User: An exposed phenylalanine sits among charged side chains on this target, a CSD domain-containing protein from Planococcaceae.

Target: MEGKVKSFDDGKGVGMITGDNGEDFFFEEIDINVDGFRKLNPGQPVKFTIYEGVADKERVATNVTLVF

Starting antibody Fv: VH: QVQLLESGGKLVKPGGSLRLSCAASGFRFDHRAMIWIRQAPGKGLEWISYINFFGHKMIYADSLMGRFTISRDNAKNSLYLQMNSLRTEDTAVYYCARDRSGYFSWTDDDDDFQHWGQGTLVTVSS VL: DIVMTQSPLSLPVTPGEPASISCRSSQSLDYGSSRYDLEWYLQKPGQSPQLLIYLPPGGQSGVPDRFSGSGSGTDFTLKISRVEAEDAGVYYCMQSHRFPITFGGGTKVEIK

Here is the predicted structure of the unmutated complex.
């Protein structure tokens, strides 16, 4: 799925993505799959995988990569 | 308050297997990455493994040579370490710890403190 | 791997005097302009390690103000302004800037 970074908190290493479907997805610094990147800036276009292993709690993104 | 309690450490023979557990309470367990650290008798601290909030990213020290598996059960507030093909050099006190960082933007009731358990002793000897 | 080198290995201290412990990383721990992933731990005899200081600046609740951390890039320092008997133990620095997470070799602080 594609979307845009909504927010990222450098101090806590966590952020949110708004998907192209309008849903918000939580992600962690470790979910960023771009060498040398430990954060992303708001507005950055991204591609990501929805992680479904969360038991009905949160929408989660992983394997977050940049879209040019 | 925050409590982490390791269990399952015992004497095992080389080549054996052992599963360690870490019971967590006093914080939102699914808001924290968790780590295992060990300390051999009279030695320094060695990081072993890391698992993220929901358990989909797991990282291991290369020195383990693929013999250990970290996992978590967020419904039970529990962290695990499966240890296989144990060697005498795996003899150590094993600590679980929660990572310092992490909260969800829709909940903000956790503190930022990193916290370690009291440890459980694993002895690998003939 | 990022190697963390602590000095001194042993630090005998008279109560009431200042102490300083050095930690050097083999690679810069800078994360952009504003963040480091460096922590200092104290392991008192017979106890598990306890977090003292993390960078960017912060500390565990209940840690005395006499403990302070500083440094940037590859060079980091833990200072104790006035050592007390309860400060005895082994001090470790830890980086979580890159995997694998690595610790310094430890500095044993002894009270004369």
């Amino acid at each position: 799925m594609e979307g845009k970074v909504k927010s990222f908190d450098d101090g806590k290493g966590v952020g949110m993505i708004t998907g192209d479907n309008g849903e918000d997805f939580f992600f962690e610094e470790i979910d960023i799959n771009v060498d040398g990147f430990r954060k992303l800036n708001p507005g950055q276009p991204v591609k990501f995988t929805i992680y479904e292993g969360v038991a009905d709690k949160e929408r989660v993104a992983t394997n977050v990569t940049l879209v040019f | 308050q925050v409590q982490l309690l390791e269990s399952g450490g015992k004497l095992v023979k080389p080549g054996g297997s052992l599963r360690l557990s870490c019971a967590a309470s006093g914080f939102r367990f699914d808001h924290r990455a968790m780590i295992w650290i060990r300390q051999a008798p009279g030695k320094g601290l060695e990081w072993i493994s890391y698992i993220n909030f929901f358990g989909h990213k797991m990282i291991y020290a290369d020195s383990l040579m693929g013999r250990f598996t970290i996992s978590r059960d967020n419904a039970k507030n529990s962290l695990y370490l499966q240890m296989n093909s144990l060697r005498t050099e795996d003899t150590a006190v094993y600590y679980c710890a929660r990572d310092r960082s992490g909260y969800f933007s829709w909940t903000d009731d956790d503190d930022d403190f990193q916290h370690w358990g009291q440890g459980t002793l694993v002895t690998v000897s003939s | 791997d990022i190697v963390m080198t602590q000095s001194p290995l042993s630090l005998p201290v008279t109560p009431g005097e200042p102490a300083s412990i050095s930690c050097r990383s083999s690679q810069s721990l800078d994360y952009g302009s504003s963040r480091y992933d460096l922590e200092w731990y104290l392991q008192k005899p017979g106890q598990s390690p306890q977090l003292l200081i993390y960078l960017p600046p912060g500390g565990q609740s209940g840690v005395p103000d006499r403990f302070s951390g500083s440094g940037s890039g590859t060079d980091f320092t833990l200072k104790i302004s006035r050592v007390e008997a309860e400060d005895a133990g082994v001090y470790y620095c830890m980086q979580s800037h890159r995997f694998p997470i690595t610790f310094g070799g430890g500095t044993k602080v002894e009270i004369k």

Where do they meet?

Reply: That phenylalanine, target F26, meets heavy F53, F54 and F104, while the light chain reaches target R38. Numbering is sequential along each chain. All structures and outcomes here are model predictions, plausible but untested.

User: Would heavy N52→H + heavy G102→L + light R35→N be a stronger or weaker candidate?

Reply: Far weaker, the model predicts. Heavy N52 originally hydrogen-bonds to target E28, and light R35 pairs with target E29. Losing these polar partnerships may matter, but the candidate cannot be placed reliably.

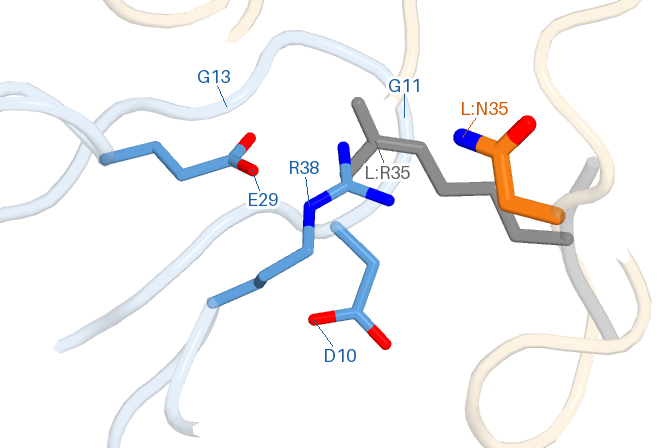
Light R35→N is overlaid on the earlier pose near target D10, E29 and R38, with the old side chain gray, the new orange and the target blue. Here and below, any dashes link polar atoms that lie close in one sampled model; a bond that most other predictions lack is treated as absent in the text.

User: Is binding worse or better with heavy F53→Q + heavy Y103→F + light Y31→N?

Reply: Much worse, by prediction. The rings covering target V14 and F26 (heavy F53) and target R38 and K39 (light Y31) become amides, possibly sacrificing packing. The new geometry is uncertain.

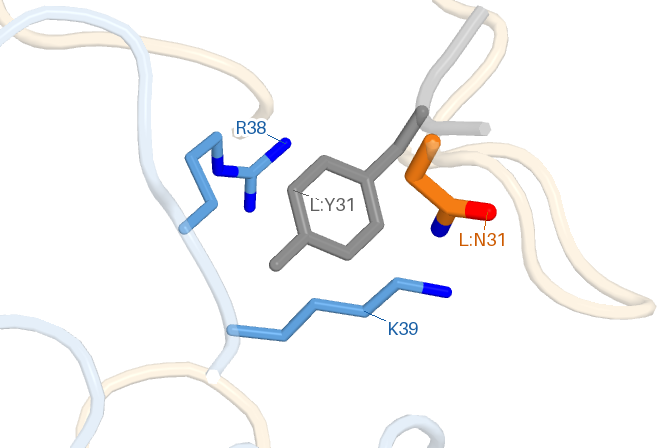
Light Y31→N is overlaid on the earlier pose beside target R38 and K39.

User: How does heavy F53→L + light Y31→D + light R35→K affect the thermodynamic favourability of binding?

Reply: It is essentially unaffected in the model, so the start remains the baseline. Leucine keeps target F26 and E28 but loses V14. Aspartate makes no lasting contact, and lysine bonds to the target backbone at G11 instead of D10, without the E29 salt bridge.

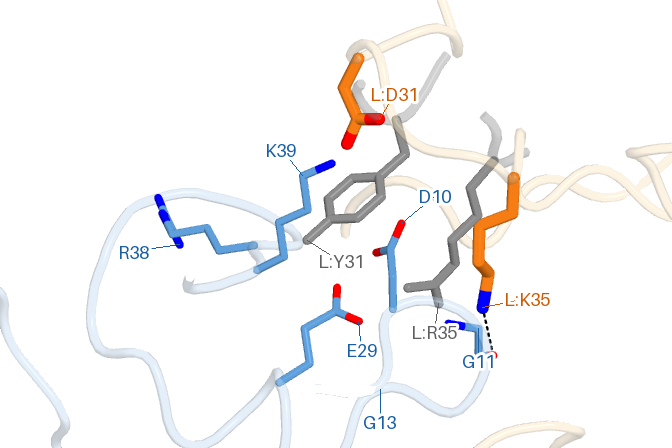
Light R35→K and Y31→D appear near target D10, G11, E29 and R38.

User: Would heavy F54→W + heavy S101→A + light D37→L bind more strongly or weakly?

Reply: Far more weakly, as modelled, with no dependable arrangement. Tryptophan may crowd heavy F54's niche among target F26, Y51, V54 and V60, and leucine cannot replace light D37's salt bridge to target R38.

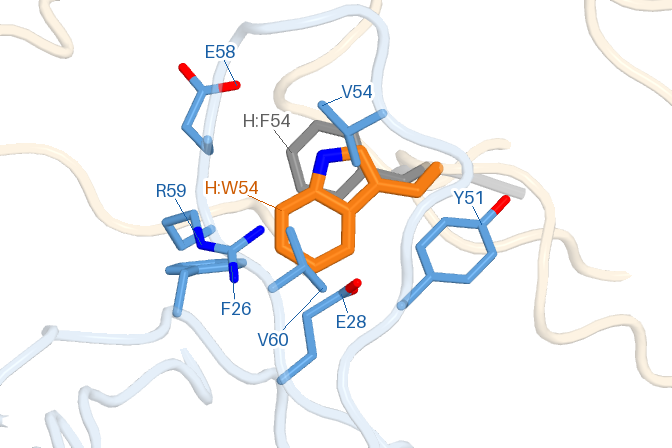
Heavy F54→W is overlaid on the earlier pose among target F26, Y51, V54 and V60.

User: Is binding worse or better with heavy H56→R + heavy K57→L + light Y31→D?

Reply: The prediction is much worse. Heavy H56 and K57 hydrogen-bond to target D31 and N63 in the baseline. Disturbing them could be costly, although the replacements' contacts are unresolved.

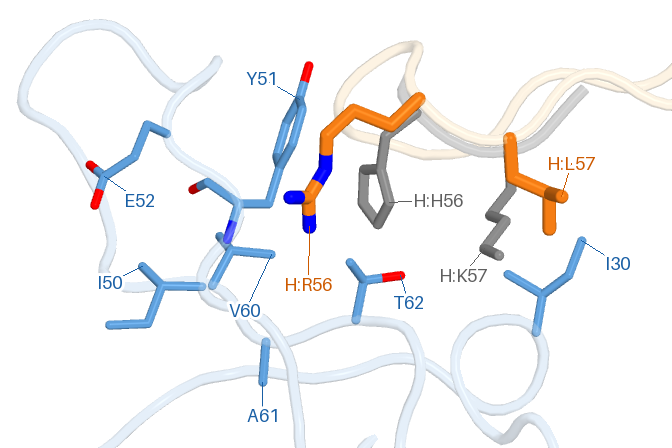
Heavy H56→R and K57→L are overlaid on the earlier pose near target I30, Y51 and T62.

User: What happens to favourability with heavy F53→L + heavy Y103→H + heavy W106→M?

Reply: It goes up in the model, making this the baseline. Leucine still rests against target F26 and E28, while histidine and methionine only graze target K12. These contacts do not readily explain the gain.

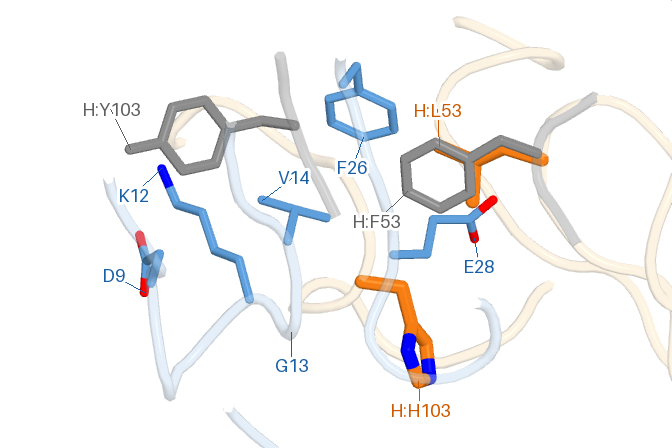
Heavy F53→L and Y103→H appear with target K12, V14, F26 and E28.

User: Would heavy K57→G + heavy F104→L + light Y31→F be stronger or weaker?

Reply: Far weaker, by prediction, with no clear placement. Glycine removes the side chain reaching target I30 and N63, and leucine may cover target V14 and F26 less well than heavy F104's ring.

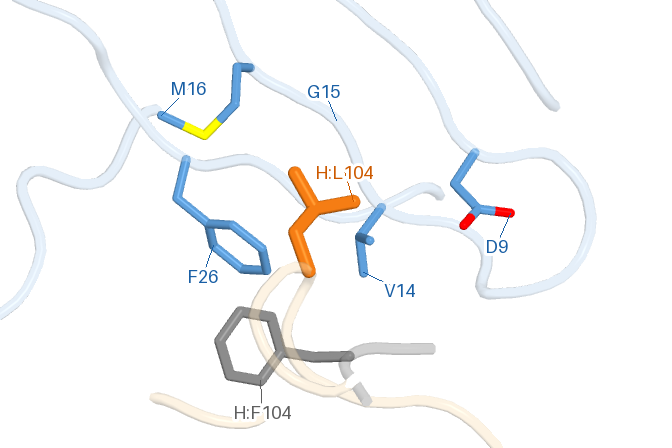
Heavy F104→L is overlaid on the earlier pose near target V14, M16 and F26.

User: Is binding worse or better with heavy N52→G + light R35→V + light D37→E?

Reply: Much worse, as computed. Glycine loses the hydrogen bond to target E28, and the light chain's salt bridges to target E29 and R38 vanish. Glutamate keeps the negative charge but makes no stable contact, suggesting that geometry matters too.

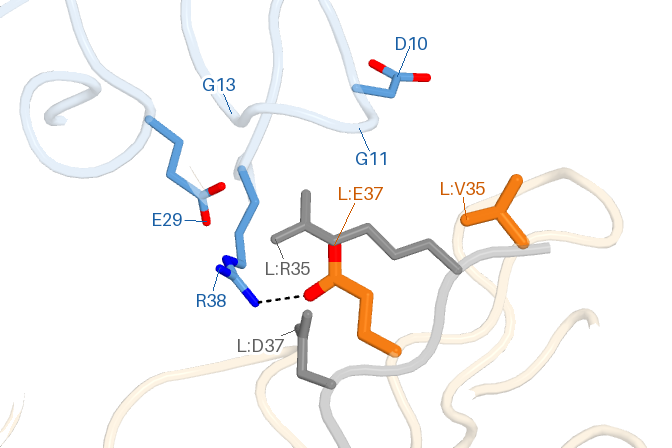
Light R35→V and D37→E appear near target D10, E29 and R38.

User: How does favourability respond to heavy Y50→L + heavy G102→F + light Y31→F?

Reply: It is predicted to go down. Leucine only brushes target I30, where tyrosine nestles, and heavy F102 trades a backbone hydrogen bond with target K12 for packing. Light F31, lacking the hydroxyl, disengages from target R38, as light D37 and H97 lose their bonds to it.

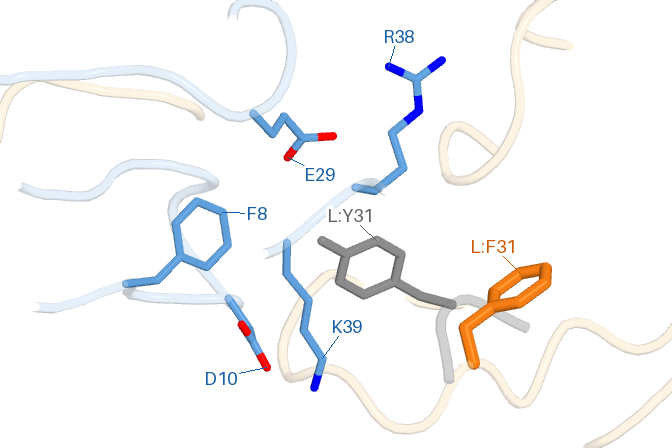
Light Y31→F appears beside target R38 and K39.

User: Would heavy G102→Y + light Y31→L + light R35→K be stronger or weaker?

Reply: Far weaker, the model suggests. The original residues hydrogen-bond to the target backbone at K12, R38 and D10, respectively. The replacements may fit these loops poorly, but no trustworthy structure shows how.

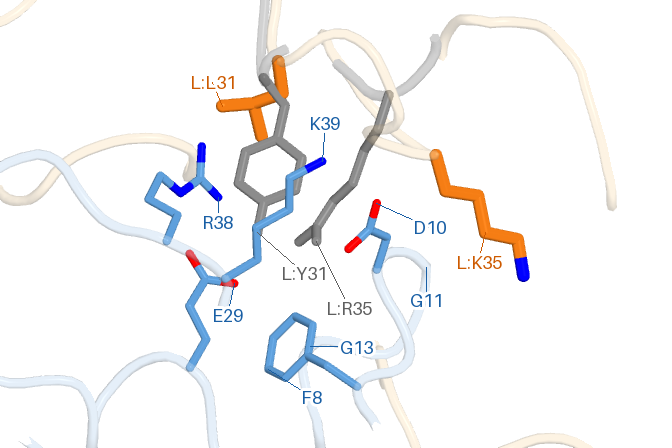
Light Y31→L and R35→K are overlaid on the earlier pose near target D10, E29 and R38.

User: Is binding worse or better with heavy N52→I + heavy T107→W + light H97→W?

Reply: Much worse in the model, with the geometry unsettled. Isoleucine's side chain cannot reproduce asparagine's hydrogen bond to target E28, and tryptophan may be too bulky where light H97 bonds to target R38.

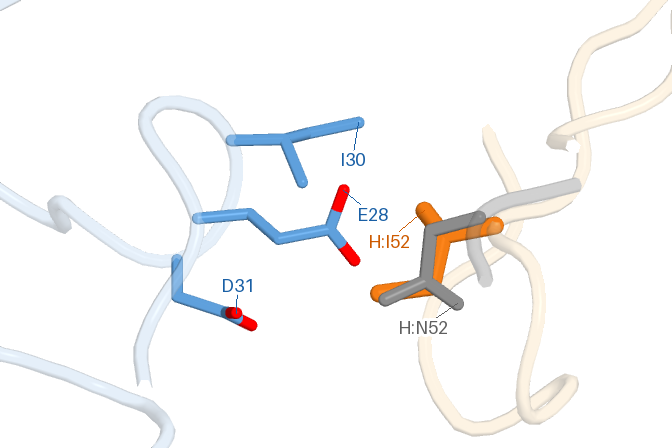
Heavy N52→I appears with target E28, I30 and D31.

User: How is favourability affected by heavy N52→D + heavy F104→A + heavy S105→T?

Reply: Predicted favourability falls sharply, and no reliable complex emerges. Aspartate probably repels target E28, asparagine's partner, while alanine removes the ring lying against target V14 and F26.

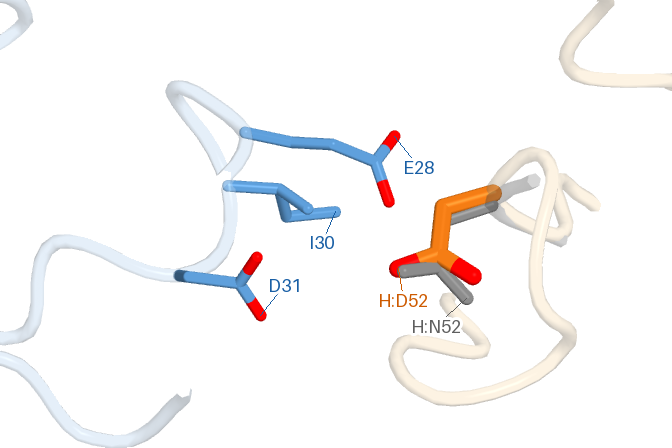
Heavy N52→D is overlaid on the earlier pose beside target E28, I30 and D31.

User: Would heavy H56→Y + heavy I59→V + light G32→Y be stronger or weaker?

Reply: Stronger, by prediction, and it becomes the baseline. Heavy Y56 keeps histidine's hydrogen bond to target D31 and its contacts with Y51 and T62, adding packing against D31 and V60. Heavy H103 gains a bond to target E58. Valine loosens contact with target I30, and light Y32, like glycine, merely skims target K39. The larger ring at heavy 56 plausibly helps, though its effect is not isolated.

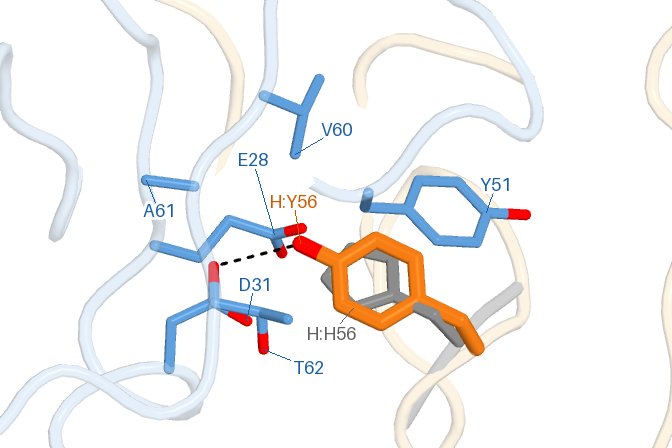
Heavy H56→Y appears among target D31, Y51, V60 and T62.

User: Is binding worse or better with heavy L53→V + heavy R100→P + light R98→N?

Reply: Much worse, as modelled, despite a new hydrogen bond from light N98 to target R38. The shorter valine loses target F26 and the backbone bond to E28. Heavy G102's bond to target K12 also disappears, perhaps because proline reshapes the antibody loop.

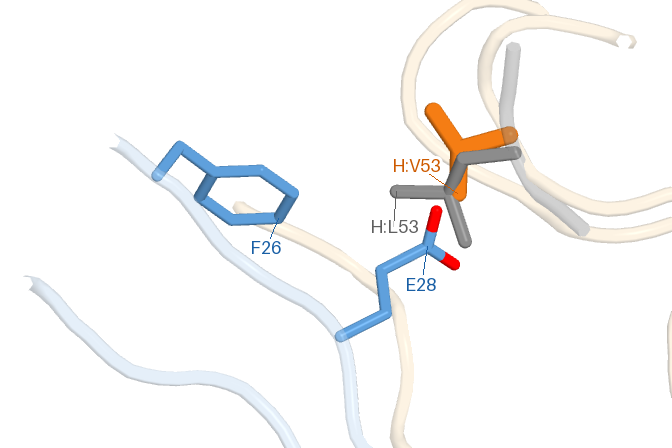
Heavy L53→V appears beside target F26 and E28.

User: What does light Y31→W + light S33→R + light S96→E do to favourability?

Reply: It drops steeply in the prediction, leaving the new contacts uncertain. Tryptophan may disrupt tyrosine's bonds to the target backbone at G36 and R38, and arginine brings positive charge near target K39.

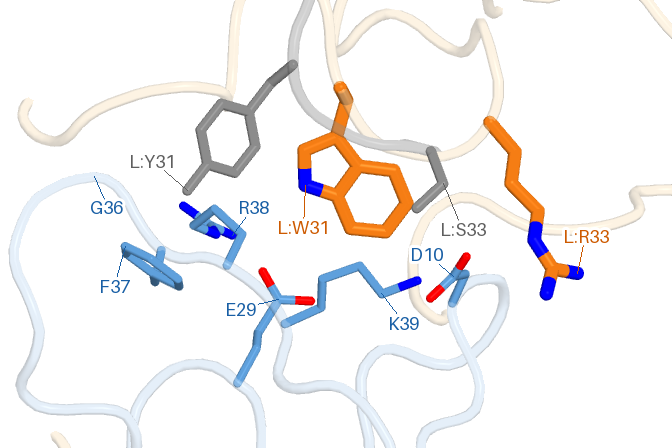
Light Y31→W and S33→R are overlaid on the earlier pose near target G36, R38 and K39.

User: Which candidate is best overall?

Reply: The one carrying heavy F53→L + H56→Y + I59→V + Y103→H + W106→M, with light G32→Y. It is predicted to be far better than the start, with moderate confidence in its interface.

Sequence: VH: QVQLLESGGKLVKPGGSLRLSCAASGFRFDHRAMIWIRQAPGKGLEWISYINLFGYKMVYADSLMGRFTISRDNAKNSLYLQMNSLRTEDTAVYYCARDRSGHFSMTDDDDDFQHWGQGTLVTVSS VL: DIVMTQSPLSLPVTPGEPASISCRSSQSLDYYSSRYDLEWYLQKPGQSPQLLIYLPPGGQSGVPDRFSGSGSGTDFTLKISRVEAEDAGVYYCMQSHRFPITFGGGTKVEIK

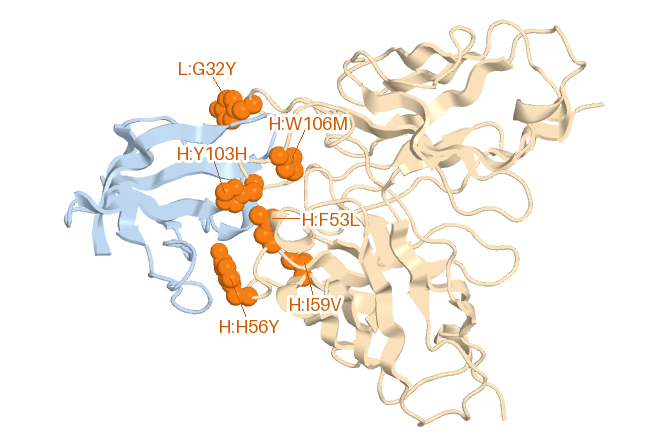
The final complex shows the target in pale blue, the binder in pale orange and the mutated side chains as orange spheres.

User: What does this target want from a binder?

Reply: The predictions favour hydrophobic cover for target F26: leucine or phenylalanine at heavy 53, and phenylalanines at heavy 54 and 104. Heavy Y50, heavy K57 and light F99 cover target I30. Around these, hydrogen-bond donors suit the acids: heavy N52 for target E28, heavy Y56 for target D31 and heavy H103 for target E58. A small heavy G102 meets the target backbone at K12, while light Y31 and H97 offer polar rings around target R38, although one candidate tolerates aspartate at light 31.

They argue against replacing heavy N52, shrinking heavy F104, enlarging heavy F54 or G102, putting valine or glutamine at heavy 53, or stripping target R38 of its partners. Because the mutations always come in groups, each preference remains an inference.